# Shaping a minibinder against a Vibrio kinase-domain protein

The target is a phosphoribulokinase/uridine kinase domain-containing protein from Vibrio. The site spans several helices, with neighboring strands and loops, and mixes charged and nonpolar surface.

Target sequence: MYSDGDKELDEMNHAIIRTICEQAKRSRDVILVGISGAPGAGKSTLALALVDQLNHEHAISAQYCPMDGYHFTNQQLHEKQLTKHKGRIDTFDAQSMKKDIDRLRSEEKPFYWPTYSRELHNPIKEGVEIRRETRVFIVEGNYIFFNEGEWRRIRDALDLKIFIEVPRDILKKRLIERHLVGGKSEQEAQNKVNKTDLPNASLISSSSSAADIVIDPLGKVLVQQGDK

Starting binder, 82 residues: MSPFLRELFREMRERTRGNERAREMVARLEERVARLGGLEAHELLASYLLPLIDDFKGDPPLINFFFSIYKRVRRAIRRMRQ

This is the structural model for those sequences.
Amino acid sequence: MYSDGDKELDEMNHAIIRTICEQAKRSRDVILVGISGAPGAGKSTLALALVDQLNHEHAISAQYCPMDGYHFTNQQLHEKQLTKHKGRIDTFDAQSMKKDIDRLRSEEKPFYWPTYSRELHNPIKEGVEIRRETRVFIVEGNYIFFNEGEWRRIRDALDLKIFIEVPRDILKKRLIERHLVGGKSEQEAQNKVNKTDLPNASLISSSSSAADIVIDPLGKVLVQQGDK
Amino acid sequence: MSPFLRELFREMRERTRGNERAREMVARLEERVARLGGLEAHELLASYLLPLIDDFKGDPPLINFFFSIYKRVRRAIRRMRQ
Repeated sequence: MYSDGDKELDEMNHAIIRTICEQAKRSRDVILVGISGAPGAGKSTLALALVDQLNHEHAISAQYCPMDGYHFTNQQLHEKQLTKHKGRIDTFDAQSMKKDIDRLRSEEKPFYWPTYSRELHNPIKEGVEIRRETRVFIVEGNYIFFNEGEWRRIRDALDLKIFIEVPRDILKKRLIERHLVGGKSEQEAQNKVNKTDLPNASLISSSSSAADIVIDPLGKVLVQQGDK
Repeated sequence: MSPFLRELFREMRERTRGNERAREMVARLEERVARLGGLEAHELLASYLLPLIDDFKGDPPLINFFFSIYKRVRRAIRRMRQ
């Protein structure tokens, strides 16, 4: 089950890395790589793999930039009457994220990229320092390929867009396991996944048409940049 | 549970000592993996490490640690399947 998937994931990472490295040879410009997919699709794992390989195997400075830190604070959600909807696309500060995306390409460095604390249930403004010398930023998030408002402007700013497409049955299993490890009962996990997570995953999957590369959970490339 | 997996969980428990949520999630994961043996136990651990990485992606040192564990488990699975 996992043996062929392991090899394909390694080979796919190598192909993506080669594309980034070739672009880095042509220009000294910053390269923005977007990774999107539903919760449970493996976005953060791919992002970490790319950052690790670029830094340690190719000597190209890379940093991980997750969307989660642009979640509105709990105070802001309360003021906006959105507390019940935490996690929806409209509970994220796309305007602030777009501003910081522009700063990734600018001389206005270093600065702080926010992160999200699950322990505090709130963002941390000074999460990660964006370093001046970094060449590649891996921007990862559920909604970064959406064609609406500031999300569209974020999407259009990315140089390479990768979407992880996960079959519904695989995604459901992963999400249930996530909730169980997180402390929910079996019934609570099933309810959360069926009533909230899977409908949200379907919404997010609709943005995959914006991607340059679509991959499956085994790392197999489904759509390549050359086919667009 | 194999000596390899026991060592991985020892490392995870030590590294998460100061983070109550992470410590509790590692403990639940250890309980689930301990019910299995051989290849199945390794595959379950690898599968559950993905949500751990996602849950803690706001803590770069911690997710780099979990990713290192993930790579070691994947390597072990490849060796077991040869």

All structures and outcomes here come from a computer's picture of the interface, and none has been measured. Each step mutates the parent sequence, meaning the best binder so far, and is compared with it.

## Step 1: S47L

What happens when S47L replaces a serine in binder helix 3 with leucine?

Result: Predicted affinity holds level, and the parent sequence stays. Serine hydrogen bonds to target E177, whereas leucine only grazes target R174. That hydrogen bond appears dispensable.

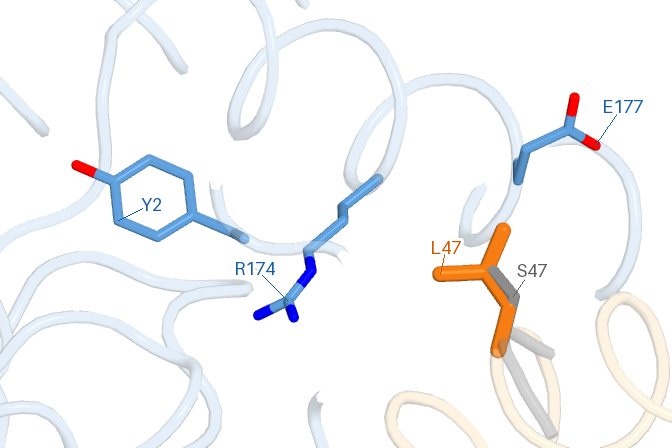
S47L near target Y2, R174 and E177, with the old side chain gray, the new one orange and target residues blue. Dashes in these pictures mark polar contacts in a single prediction; the discussion ignores those that don't recur across predictions.

## Step 2: R32M

How does R32M, which removes a positive charge from helix 2, fare?

Result: The mutation is computed to be neutral and is not kept. Arginine only brushes target L180 and methionine finds no lasting partner, so there is probably little to lose.

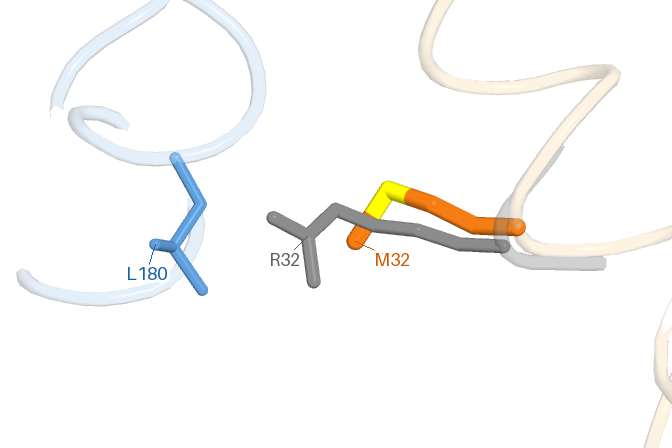
R32M beside target L180.

## Step 3: D55Q

What follows when D55Q swaps an acid in helix 3 for a neutral amide?

Result: Predicted affinity falls, so aspartate stays. D55 forms salt bridges with target R118 and R178, plus a backbone hydrogen bond to R118. The mutant cannot be placed reliably, so its contacts are unknown. The charge may help this particular parent sequence settle on the target.

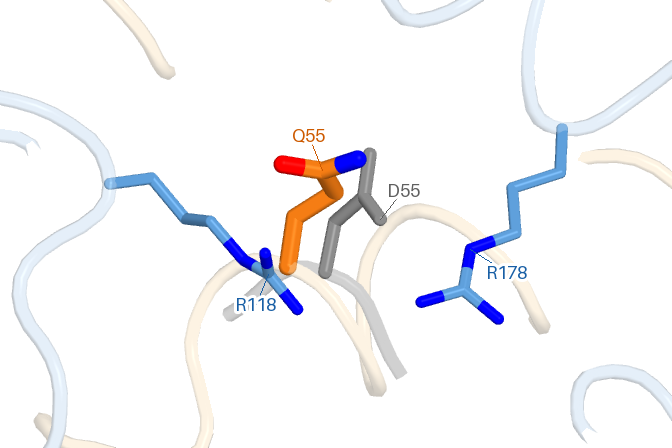
D55Q with target R118 and R178.

## Step 4: K57S

What does K57S do in the loop between helices 3 and 4?

Result: The prediction is a tie, and lysine stays. It forms salt bridges with target D68 and E140 but sits near the like-charged target K43. Serine hydrogen bonds to D68 and makes a backbone hydrogen bond with target Y64. Binder R32 gains a salt bridge while binder D54 loses one, and these exchanges may cancel.

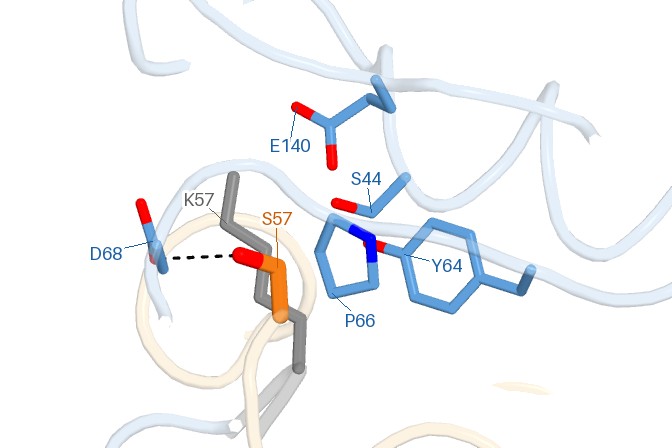
K57S among target S44, Y64, P66, D68 and E140.

## Step 5: D54K

How does the interface respond to D54K, a charge reversal in helix 3?

Result: This is a large predicted loss, and the mutation is dropped. Aspartate hydrogen bonds to target S44 and pairs with target R178, while the lysine variant has no dependable docked arrangement. Lysine probably turns attraction to R178 into repulsion.

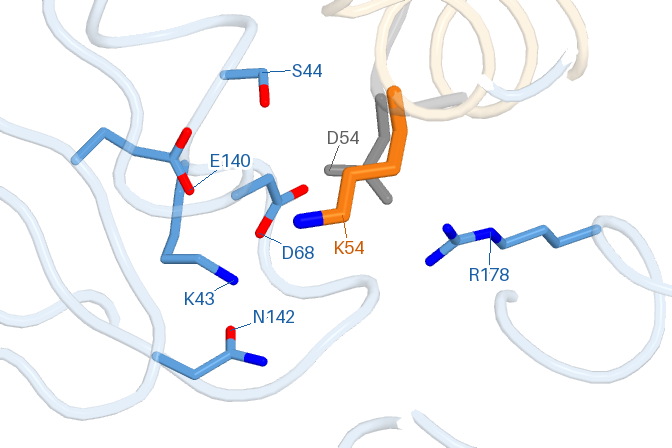
D54K with target K43, S44, D68, E140 and R178.

## Step 6: L50I

What comes of L50I, which moves a side-chain branch closer to the backbone of helix 3?

Result: Predicted affinity rises sharply, and L50I enters the parent sequence. Leucine rests against target T45, whereas isoleucine lightly touches target G42, T45 and R174. Binder Y70 also reaches T45, but it does so in step 1 without benefit. The contacts do not explain a gain this large.

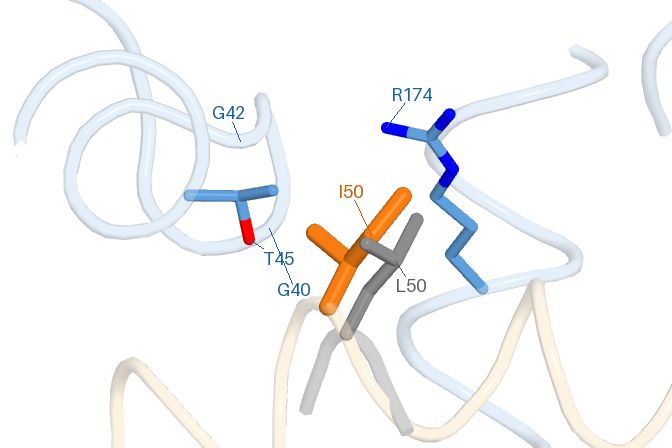
L50I near target G40, G42, T45 and R174.

## Step 7: E43A

What is the effect of E43A, which trims a helix 3 glutamate to alanine?

Result: The mutation is computed to be unfavorable and is set aside. Glutamate only skims target M1. Alanine sits against target Y2, and binder Y48 gains a hydrogen bond to target E177, so the contacts leave the loss unexplained.

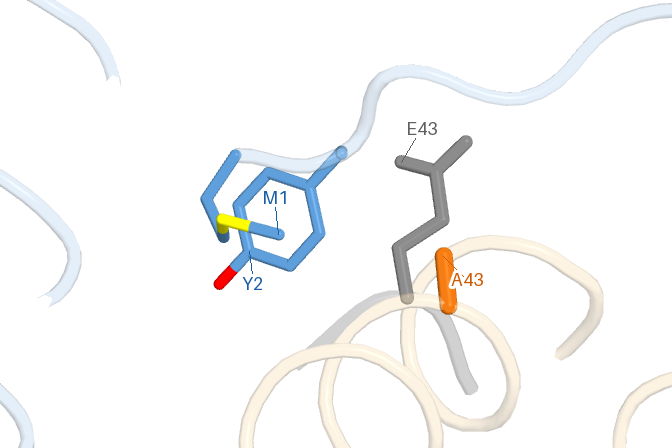
E43A beside target M1 and Y2.

## Step 8: D55Q

How does D55Q fare now that the parent sequence carries I50?

Result: Predicted affinity is essentially unchanged, and D55 remains. Glutamine gives up both salt bridges but keeps the backbone hydrogen bond to target R118. Binder R21 leaves the like charge of R118 and bonds to the backbone of target G182, which may compensate. Read with step 3, this shows that a mutation's cost can depend on its background.

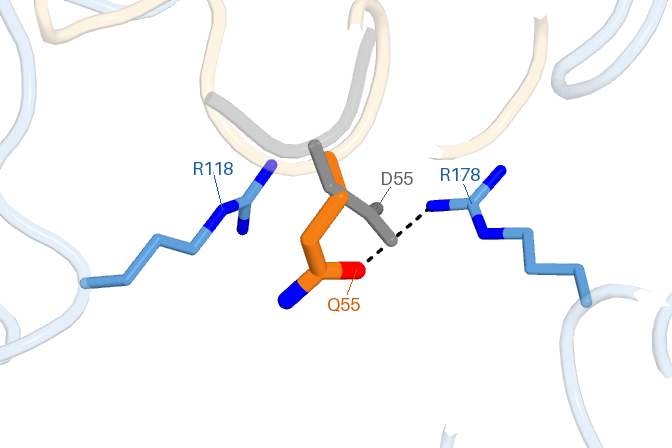
D55Q alongside target R118 and R178.

## Step 9: P51F

What happens when P51F puts phenylalanine in place of a proline in helix 3?

Result: A large predicted gain makes this the new parent sequence. Proline contacts target R178, while phenylalanine lies against target G40, R174, L175 and R178. The binder shifts, bringing its R32 onto target L180 and V181. The ring probably fills space along the nonpolar stems of the arginines, and removing proline may also steady the helix.

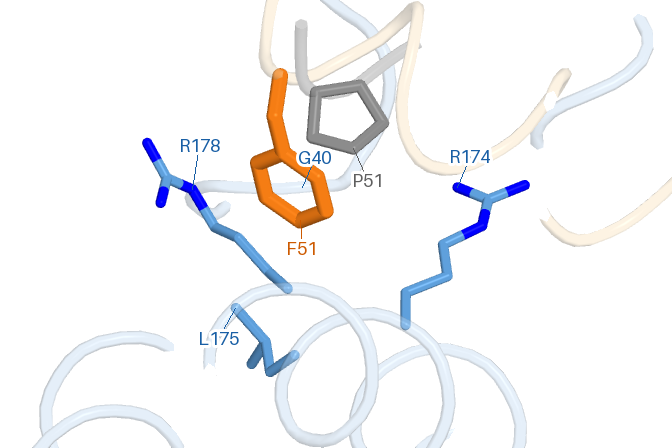
P51F among target G40, R174, L175 and R178.

## Step 10: Y48Q, I50H and F51W

What do Y48Q, I50H and F51W, all in helix 3, do together?

Result: The trio comes out behind in the prediction and is not kept. Y48 lies against target R178 and V181, whereas glutamine meets target E177. Histidine keeps I50's contact with target G42, loses G40 and hydrogen bonds to T45. Tryptophan occupies much the same patch as F51, adding target P39 and a hydrogen bond to the R174 backbone. The new bonds may not repay the altered packing, but no single mutation can be blamed.

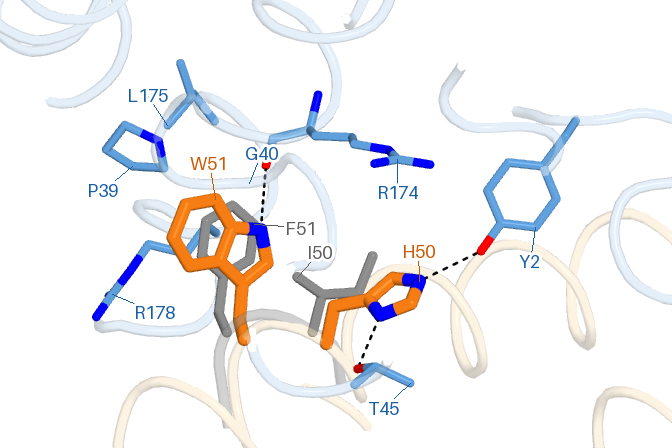
F51W and I50H with target P39, G40, T45, R174, L175 and R178.

## Step 11: R75E

How does R75E, a charge reversal in helix 4, turn out?

Result: There is no appreciable predicted change, and arginine stays. Its contact with target G5 disappears, and glutamate finds no regular partner. Binder R78 moves from G5 to target D6, suggesting an adaptable edge of the interface.

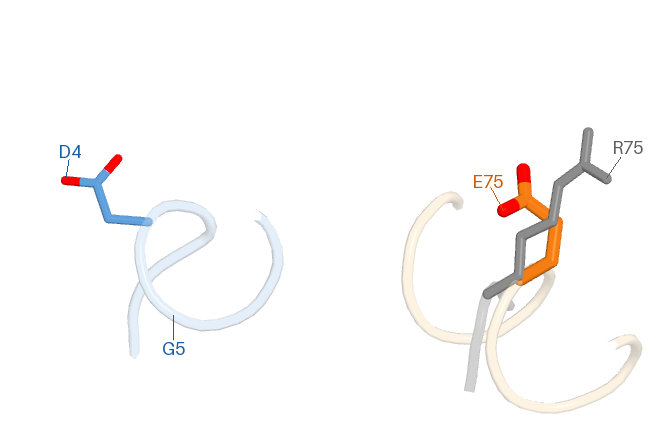
R75E near target D4 and G5.

## Step 12: R21S, F67A and R75Q

What follows from combining R21S in helix 2 with F67A and R75Q in helix 4?

Result: The variant draws level in the prediction and is not adopted. Position 21 grazes target R118 either way, and Q75 loses touch with target G5. F67 covers target T45, L48 and A49, while alanine just reaches L48. The ring seems less important than its contacts suggest, unless the other mutations mask a cost.

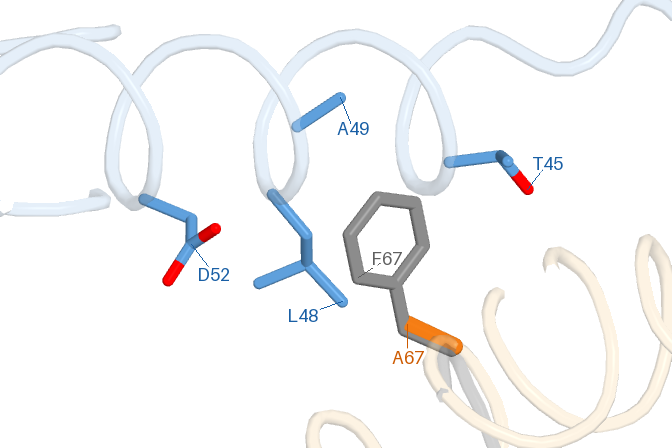
F67A facing target T45, L48, A49 and D52.

## Step 13: I50N

What does I50N, a polar substitution in helix 3, bring?

Result: Computed affinity stays about the same, and isoleucine is retained. Asparagine keeps the contact with target G42, loses G40 and hydrogen bonds to the polar T45. That bond may offset the lost packing, so this position need not be strictly hydrophobic.

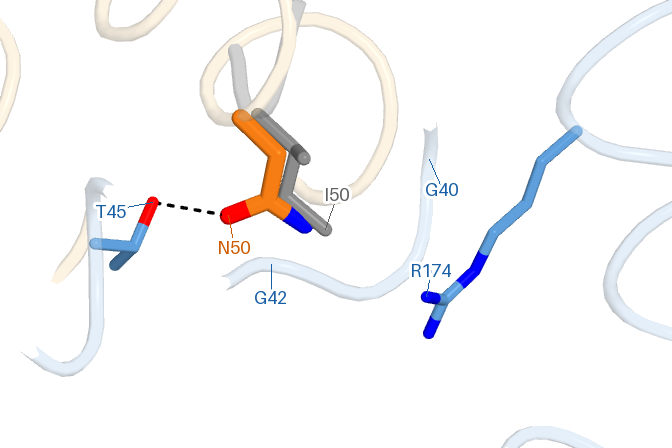
I50N with target G40, G42, T45 and R174.

## Step 14: L29H, S47L and I63A

How do L29H in helix 2, S47L in helix 3 and I63A in helix 4 fare as a set?

Result: The set is computed to be favorable, and all three join the parent sequence. Histidine contacts target V181 as L29 does. L47 keeps serine's contact with target R174 and adds target E177, to which binder Y48 now hydrogen bonds. A63 loses target Y64 and hardly reaches target L48. A closer fit around E177 may outweigh that loss, but credit cannot be assigned: S47L alone is neutral in the earlier background of step 1.

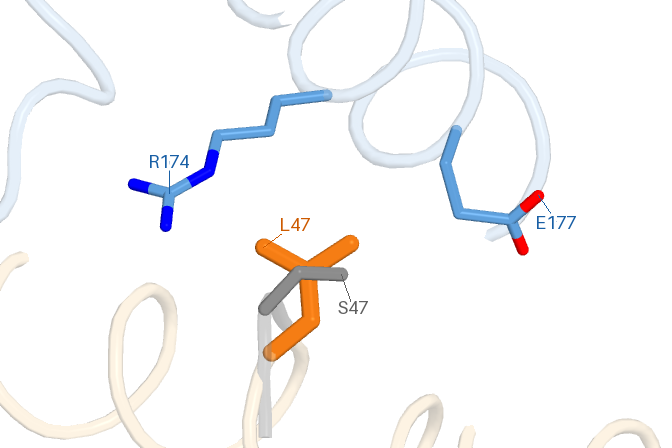
S47L beside target R174 and E177.

## Step 15: N19R

What happens when N19R puts arginine in the loop before helix 2?

Result: Predicted affinity neither rises nor falls appreciably, and asparagine stays. N19 hydrogen bonds to target E119, which arginine only brushes despite its opposite charge. Binder E20, R21 and A22 gain backbone hydrogen bonds to E119, perhaps making up the difference.

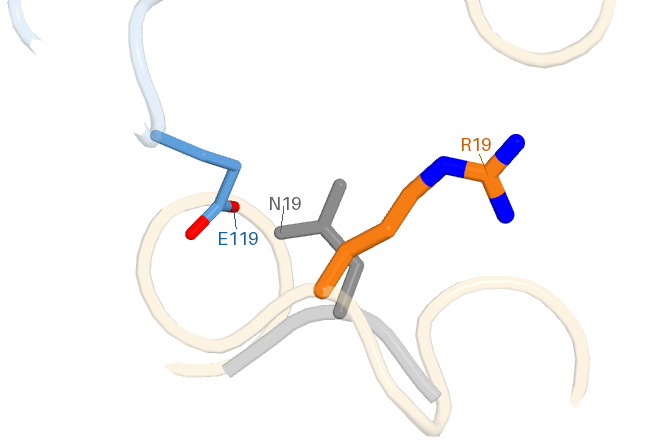
N19R next to target E119.

## What the target asks of a binder

The best design overall comes from step 14. It carries L29H, S47L, L50I, P51F and I63A, comes out far ahead of the start in the prediction, and has a confidently modelled interface.

Final sequence: MSPFLRELFREMRERTRGNERAREMVARHEERVARLGGLEAHELLALYLIFLIDDFKGDPPLANFFFSIYKRVRRAIRRMRQ

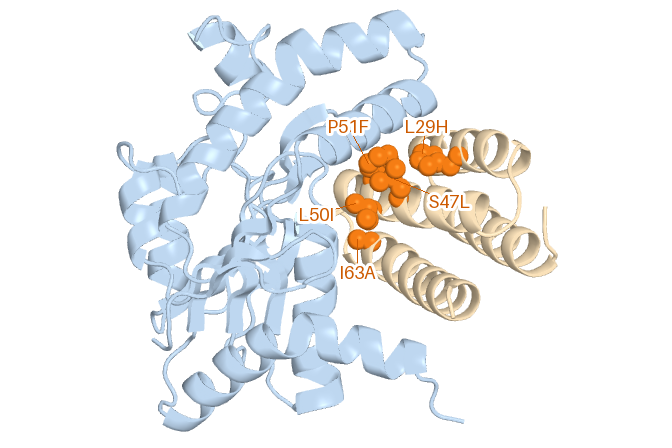
The final complex, with the target pale blue, the binder pale orange and the side chains that differ from the start as orange spheres.

The predictions favor an interface built around binder helix 3. The clearest gains come from phenylalanine at 51, against target R174 and R178, and isoleucine rather than leucine at 50, near target T45. With F51 present, asparagine serves about as well at 50. Binder L47 and Y48 extend the packing to target E177 and V181, though their support comes only from combined mutations.

The predictions also favor aspartate at 54, facing target R178. Aspartate at 55 suits target R118 and R178, with a value that depends on background, and glutamate is preferred to alanine at 43 for unclear reasons. Outside helix 3, binder positions 19, 32, 57 and 75 tolerate the mutations tried, and 63 and 67 accept alanine within combinations.

The main things to avoid are lysine at 54 and proline at 51. The combination of Q48, H50 and W51 is also disfavored, a reminder that extra hydrogen bonds do not guarantee higher predicted affinity.